Designing a minibinder for a DPANN calcineurin-like phosphoesterase domain

The binder covers an exposed strand edge and a neighboring hydrophobic patch, bordered by charged residues, on a calcineurin-like phosphoesterase domain-containing protein from the DPANN group. All structures and binding effects described here are computed, and none has been measured.

Target sequence: MKIFITSDTHFSHGNIIGYTGRPFKTAEEMDNEIIKRWDKKVGKDDLVIHLGDFGLGSKEEIIGIKNQLNGTIILLKGNHDHKSTREAGFILIKGALEIGKIIFSHSPLLKEDIPKGFINVHGHIHEKESFNGINVSVEKTGYAPISLEELSEIIKEKAK

Starting binder, 87 residues: MREISYRLRVRRRGRVFDFRLVFRFPGDPDRPDRLVLDPSRLDDFLADRRLRREALRLLAASPEAGPEGAERALRRYARRFRRRLRR

Modelled complex:
């Protein structure tokens, strides 16, 4: 059993492709490719912590995408996770989630809100570099979830 | 800042699992509420799929009642949590 982290998939959100420079022509192509890469890494018994902005669409469209994704998804509510997404059957967390020395949040935390010895892992800023934390928006992770082991490597490299 | 802390102990598969659950409510719209899941043995928490899922559901359900209601909700859900994990 493994734990994966991802953020800001923006399923079915065609305009995001232009806004953040995603290498896809259509929302359908984007969705299919993100699902493919997700399911290649994530097994059915794995856990995925999704840091928010899952997707746009009707409740039925969101449930349809969720059903194609392997693993149990914990969703931190992002700015674009509206009623359709909130009602799609996720384990939904409103706020930041702290486990061990990692604080998961949708948006970057301010430096003063990150206790000494803690790491903030977040999304929201898409292709941009994080100043105080580690940005795991799909634009930064090759449009696939990253494992805790991969995250540990990123944390070690940033500490150098 | 309002902080609510609750210690949850449950027996499962011949082991005792000990968790601290902490909810921090800054009262500041620019800062998110903080939900802390602090198991005494992180590896044991990560290895048990049902324990992990039920603990995260407990965290997700408790804050919906707001700071004042979160403690009452937490105690109610903690009883359900223990029953579900004994099976």
């Amino acid at each position: 059993m493994k734990i994966f982290i991802t953020s800001d998939t923006h399923f079915s959100h065609g305009n995001i492709i232009g806004y953040t420079g995603r290498p896809f022509k259509t929302a359908e192509e984007m969705d299919n490719e993100i699902i493919k890469r997700w399911d290649k890494k994530v097994g059915k018994d794995d856990l995925v912590i999704h840091l928010g902005d899952f997707g746009l669409g009707s409740k039925e469209e969101i449930i349809g995408i969720k059903n194609q994704l392997n693993g149990t998804i914990i969703l931190l509510k992002g700015n674009h996770d509206h009623k359709s997404t909130r009602e799609a059957g996720f384990i939904l967390i409103k706020g930041a989630l702290e486990i061990g020395k990692i604080i998961f949040s949708h948006s970057p935390l301010l430096k003063e809100d990150i206790p000494k010895g803690f790491i903030n892992v977040h999304g929201h800023i898409h292709e941009k570099e994080s100043f105080n934390g580690i940005n795991v928006s799909v634009e930064k992770t090759g449009y696939a979830p990253i494992s805790l082991e991969e995250l540990s490597e990123i944390i070690k490299e940033k500490a150098k | 800042m309002r902080e609510i802390s609750y210690r949850l102990r449950v027996r499962r598969r011949g082991r005792v699992f000990d968790f601290r659950l902490v909810f921090r409510f800054p009262g500041d719209p620019d800062r998110p509420d903080r939900l802390v899941l602090d198991p005494s043995r992180l590896d044991d928490f990560l290895a048990d799929r049902r324990l992990r899922r039920e603990a995260l559901r407990l965290l997700a359900a408790s804050p919906e009642a707001g700071p004042e209601g979160a403690e009452r909700a937490l105690r109610r859900y903690a009883r359900r949590f223990r029953r579900r994990l004994r099976r």

At the outset, the binder's third strand forms backbone hydrogen bonds with target Ala96 and Glu98, while its first two helices lie against target Met1, Ile3, Leu47, Ile74 and Ile91. Each mutant is built from and compared with the reference, the best design so far, which is initially the starting binder. Edits always refer to binder positions.

1. Problem: What happens with L35F in the third strand and L46Q in the first helix? Solution: The calculation strongly disfavors this mutant. In the reference, binder Leu35 makes backbone hydrogen bonds with target Ala96 and Glu98, and binder Leu46 rests on target Ile3. The mutant cannot be placed reliably. An aromatic ring might crowd the strand pairing, and glutamine may suit isoleucine poorly, but the effects cannot be separated.

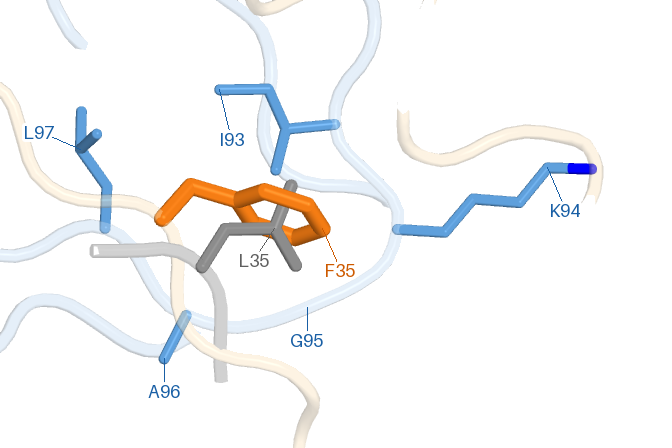
L35F beside target Ile93 to Leu97, with the old side chain gray, the new one orange and the target's residues blue. Here and below, any dashes link polar atoms that lie close in one sampled model; the discussion ignores those that don't recur across predictions.

2. Problem: How does L37W in the third strand fare with R53S in the second helix? Solution: The pair is heavily disfavored. Binder Leu37 normally pairs its backbone with target Glu98, while binder Arg53 only grazes target Ile91. No dependable complex emerges. Since Arg53 makes so little contact, the bulky tryptophan is the likelier culprit.

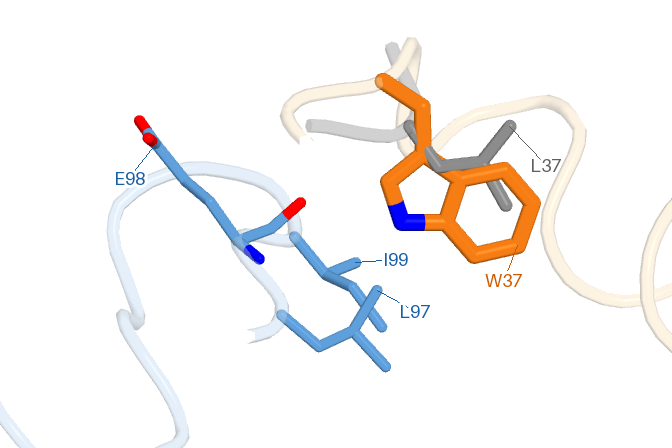
L37W with target Leu97, Glu98 and Ile99.

3. Problem: What comes of L46E and L56I, one in each of the first two helices? Solution: The calculation goes firmly against them. The reference sets binder Leu46 against target Ile3, and binder Leu56 against target Leu47 and Ile74. The mutant's position is uncertain. Glutamate would bring charge to a hydrophobic contact, and isoleucine branches closer to the backbone than leucine, so either could disturb the fit.

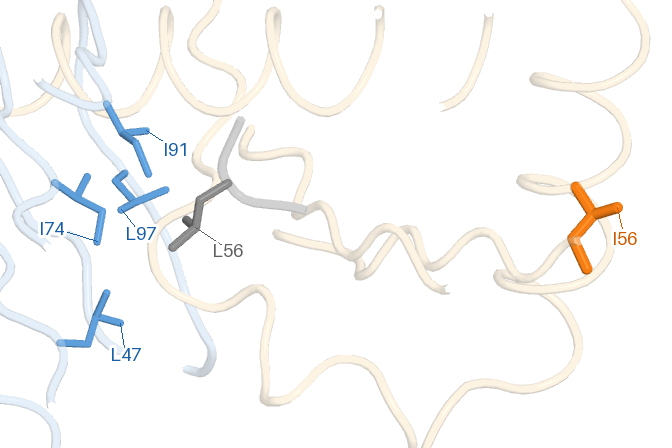
L56I laid onto the reference pose, near target Leu47, Ile74, Ile91 and Leu97.

4. Problem: What is the effect of R31S, in the loop before the third strand, with L56F? Solution: This mutant is favored by the calculation and becomes the reference. Binder Phe56 keeps leucine's contacts with target Leu47 and Ile74 and also reaches Leu97 and Ile99. Binder Ser31 trades arginine's salt bridges with target Glu112 and Asp113 for a hydrogen bond to Asp113, and binder Pro32 leaves target Gly95. Fuller coverage of the hydrophobic patch plausibly explains the gain, though neither edit is tested alone.

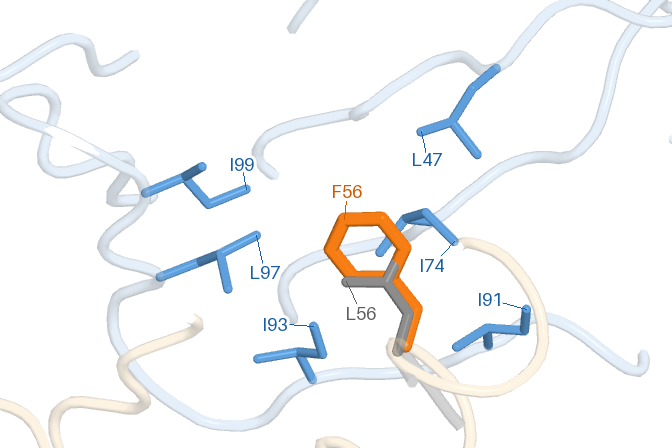
L56F among target Leu47, Ile74, Ile91, Ile93, Leu97 and Ile99.

5. Problem: How does L37W do when its partner is R53Q? Solution: It is strongly disfavored. The starting points are again binder Leu37's backbone bond to target Glu98 and binder Arg53's faint contact with target Ile91, and again no trustworthy placement results. The repeat adds suspicion to tryptophan, although both mutants also remove Arg53.

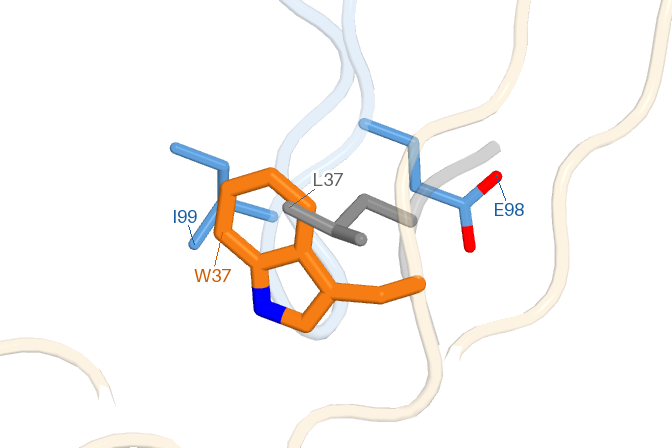
L37W next to target Glu98 and Ile99.

6. Problem: What follows from P32K in the loop and L35V in the third strand? Solution: The calculation disfavors them by a wide margin. Binder Pro32 lies against target Leu109 in the reference, just ahead of Leu35's backbone pairing with the target. The mutant finds no convincing position. Losing proline may loosen the approach to the strand, or valine may be too short for the surface beside it.

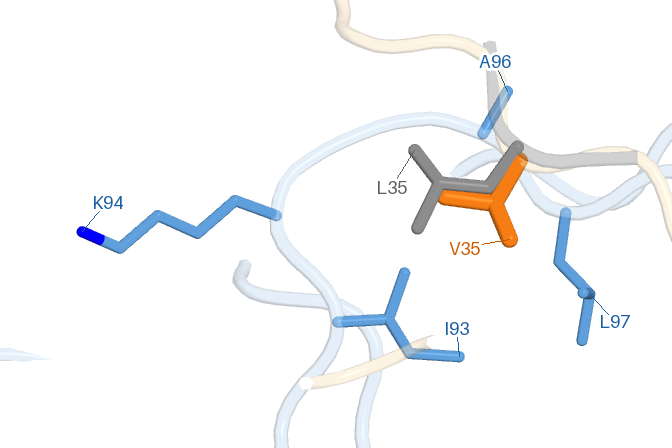
L35V near target Ile93, Lys94, Ala96 and Leu97.

7. Problem: How do D33F in the third strand and R52Q in the second helix compare with the reference? Solution: They are sharply disfavored. Binder Asp33 has a backbone hydrogen bond with target Ala96, while binder Arg52 contacts target Met1 and bonds to the backbone of Asp45. With no reliable model of the mutant complex, these contacts do not reveal which edit does the harm.

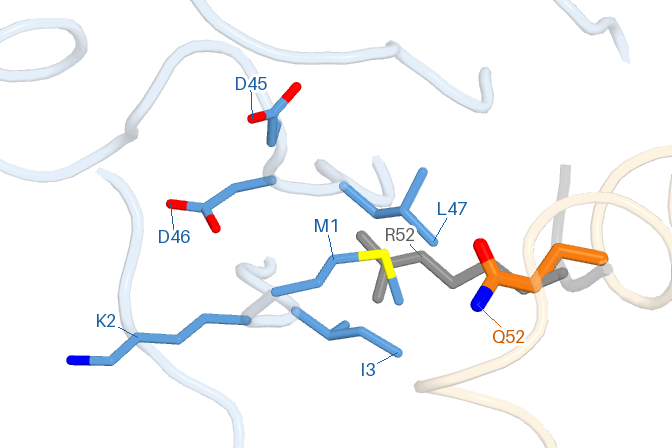
R52Q with target Met1 to Ile3 and Asp45 to Leu47.

8. Problem: What do R53I and P63S, both in the second helix, bring? Solution: The calculation favors them, and both are carried forward. Where binder Arg53 merely brushed target Ile91, Ile53 sits against target Thr72. Binder Pro63 had no lasting contact, but Ser63 touches target Lys94 and hydrogen-bonds to its backbone. Binder Leu35 also gains contact with target Ile93 and Gly95, while binder Arg34 no longer lies along target Glu98. A compact nonpolar side chain and a small hydrogen-bond donor may each help seat the helix.

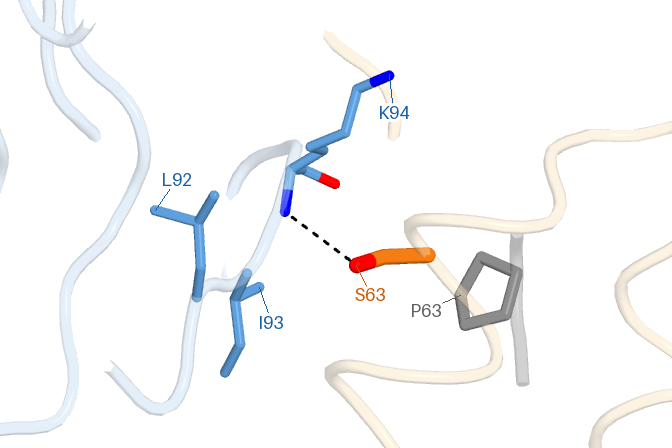
P63S beside target Leu92, Ile93 and Lys94.

9. Problem: What about the neighboring strand edits L35I and V36I? Solution: Favored by the calculation, this mutant takes over as the reference. Binder Ile35 preserves the backbone bonds with target Ala96 and Glu98, but its side chain meets Leu97 instead of Ile93 and Gly95. Binder Ile36 rests on target Glu98, as valine did. Isoleucine suits strands and may steady the pairing. Elsewhere, binder Ser31, Arg34 and Arg49 gain contact with target Lys94, Ala96 and Asp45, respectively, while binder Pro32 leaves target Leu109, binder Arg52 leaves target Met1, and Ser63 loses its hydrogen bond.

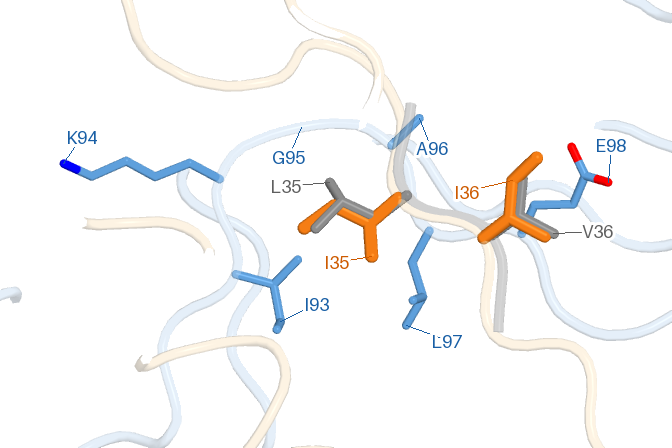
L35I and V36I along target Ile93 to Glu98.

10. Problem: What results from I35N and L37S in the same strand? Solution: The calculation strongly disfavors the combination. Besides their backbone bonds, binder Ile35 and Leu37 cover target Leu97 and Ile99 in the reference. The mutant has no dependable placement. Small polar side chains probably leave this hydrophobic surface poorly covered and the strand bonds more exposed to water.

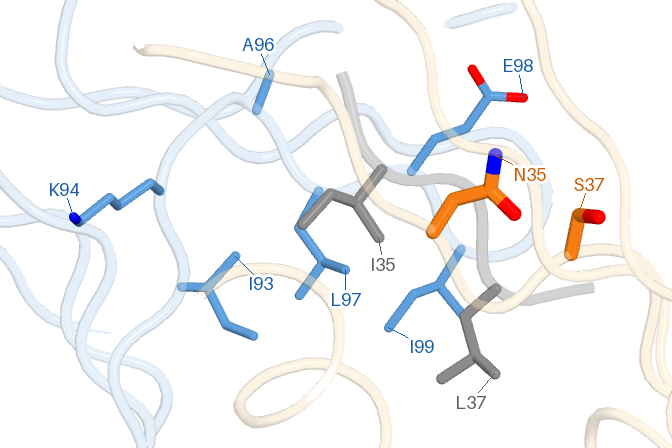
I35N and L37S laid onto the reference pose, near target Ala96 to Ile99.

11. Problem: How does the reversal I35L fare with R57S in the second helix? Solution: This mutant is heavily disfavored. Binder Ile35 had contacted target Leu97, and binder Arg57 target Ile91; the new complex is too uncertain to read. Leucine served at position 35 in earlier references, so suspicion falls more on R57S, which removes a long side chain able to cover isoleucine.

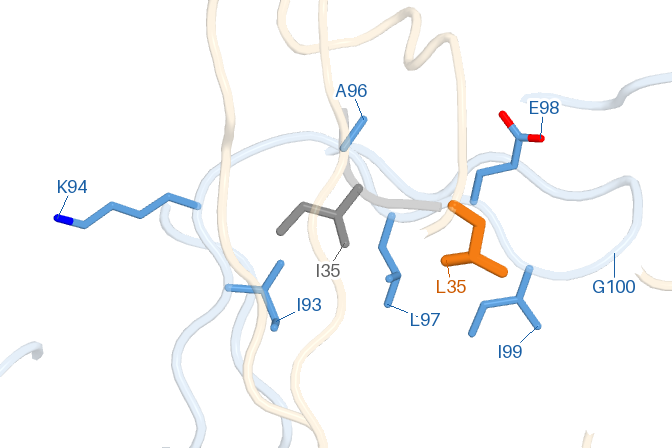
I35L laid onto the reference pose, near target Ile93, Lys94 and Ala96 to Gly100.

12. Problem: What do the helix edits L46Y and I53Q do? Solution: The calculation comes down hard against them, and the binder shifts. Binder Tyr46 gives up leucine's contact with target Ile3 and hydrogen-bonds to the backbone of Ile99 and Lys101. Binder Gln53 leaves target Thr72 to touch Met1 and bond to its backbone. Binder Arg34 loses target Ala96 and Ile103, while the loop before it gains contacts with target Leu92 and Lys94. The new polar bonds apparently cannot replace the lost packing.

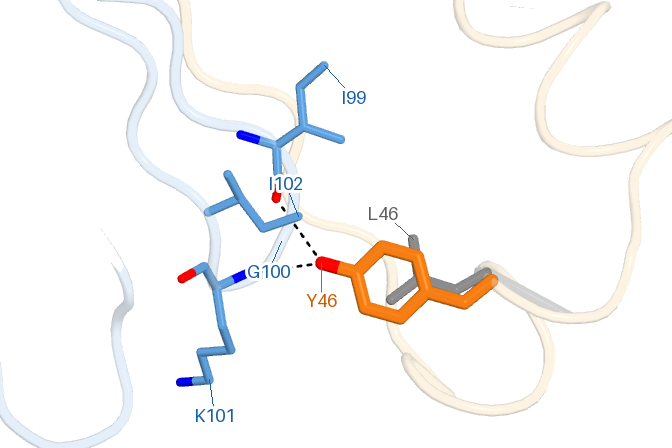
L46Y near target Ile99 to Ile102, with the old binder laid onto the new pose.

13. Problem: Where do R57I and A60T, in the second helix, lead? Solution: They are strongly disfavored by the calculation. Binder Ile57 hardly reaches target Ile91, which arginine covered. Binder Ala60 only skimmed target Ile91 to Ile93, whereas Thr60 hydrogen-bonds to the backbone of Leu92. Binder Phe56 also loses target Leu47, suggesting that these branched side chains unsettle the helix's fit.

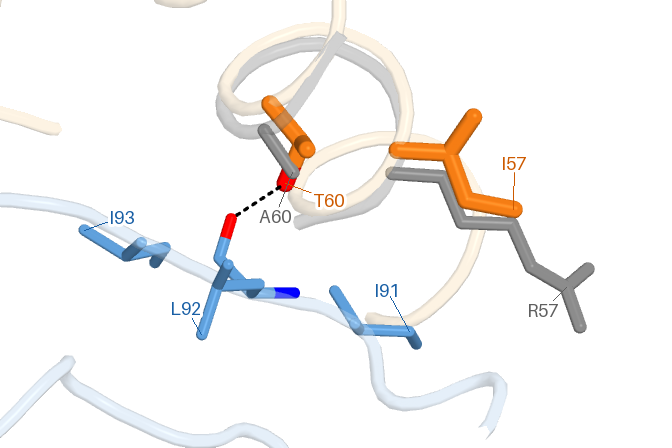
R57I and A60T facing target Ile91, Leu92 and Ile93.

14. Problem: What is the outcome of L59I and A60G in that same helix? Solution: The calculation disfavors them severely. Binder Leu59 makes only slight contact with target Leu97, as does binder Ala60 with target Ile91 to Ile93, yet the mutant cannot be positioned with confidence. Such light contacts do not explain the result; glycine, in particular, may weaken the helix itself.

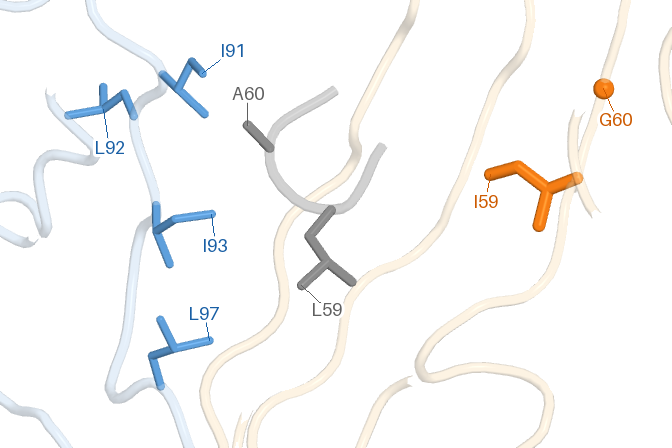
L59I and A60G laid onto the reference pose, near target Ile91 to Ile93 and Leu97.

15. Problem: How does I4V in the first strand combine with R52S? Solution: The calculation favors this mutant, making it the new reference. Binder position 4 has no steady target contact before or after. Binder Arg52 lay against target Ile3 and Leu47, whereas Ser52 just grazes Leu47. Binder Ile53 now reaches target Leu47, and binder Arg49 swaps its salt bridge with target Asp45 for a hydrogen bond to Thr72. Serine may give its neighbors room, though an effect of Val4 on the fold remains possible.

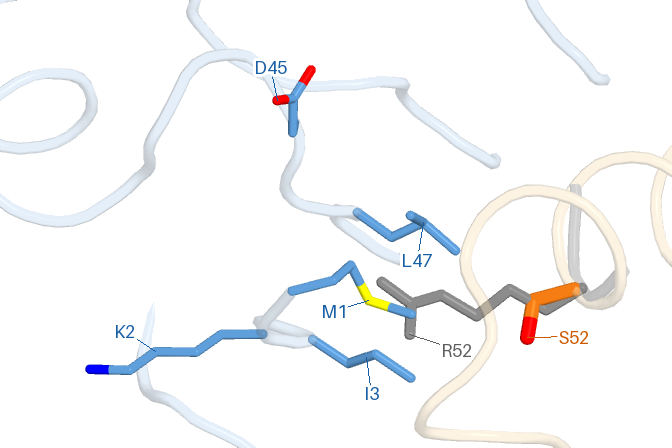
R52S near target Met1 to Ile3, Asp45 and Leu47.

16. Problem: What happens with L37R in the third strand and A47I in the first helix? Solution: The pair is strongly disfavored, and the binder moves. Binder Arg37 forms a salt bridge with target Glu98 but loses leucine's backbone bond to it and the contact with Ile99. Binder Ile47 lacks even alanine's light touch on target Met1. Binder Asp33 also loses its backbone bond to target Ala96. New contacts, including binder Leu42 with target Ile99 and Leu148, seem not to repay the disrupted strand pairing.

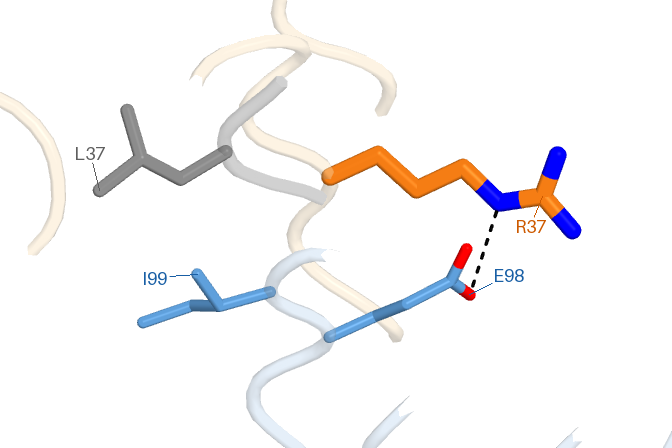
L37R with target Glu98 and Ile99.

The best design is mutant 15, which carries I4V, R31S, L35I, V36I, R52S, R53I, L56F and P63S. The calculation favors it greatly over the start and models its interface with confidence.

Final binder: MREVSYRLRVRRRGRVFDFRLVFRFPGDPDSPDRIILDPSRLDDFLADRRLSIEAFRLLAASSEAGPEGAERALRRYARRFRRRLRR

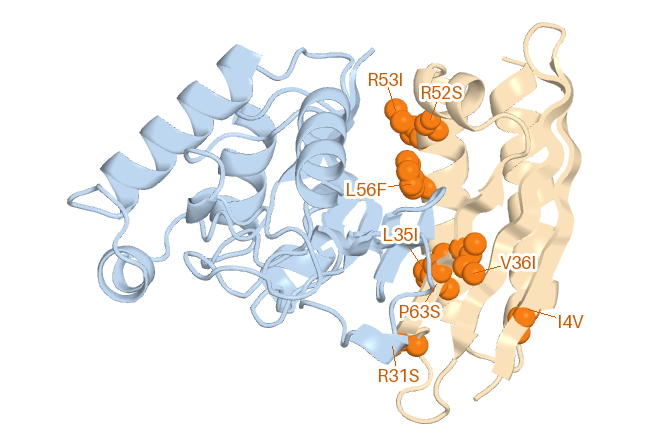
The whole final complex, with the target pale blue, the binder pale orange and side chains that differ from the start as orange spheres.

For this target, the predictions favor a binder strand whose residues 33, 35 and 37 pair with the backbone of target Ala96 and Glu98. Aliphatic side chains suit it: binder Ile35 against target Leu97, Ile36 against Glu98, and Leu37 against Ile99. On the helices, they favor binder Leu46 on target Ile3, Ile53 on Leu47 and Thr72, an aromatic Phe56 across Ile74, Leu97 and Ile99, and the long Arg57 over Ile91. Around the rim, binder Arg34 and Glu64 form salt bridges with target Glu98 and Lys94, respectively, and binder Arg49 hydrogen-bonds to target Asp45 and Thr72. Serine is accommodated at binder positions 31, 52 and 63.

Because every edit comes paired with another, the warnings are tentative. The predictions argue against aromatic or polar replacements at binder positions 35 and 37, polar groups at 46, shortening Arg57, and replacing Ala60 with glycine or threonine. Above all, they disfavor gaining a hydrogen bond or salt bridge at the expense of strand pairing or hydrophobic coverage.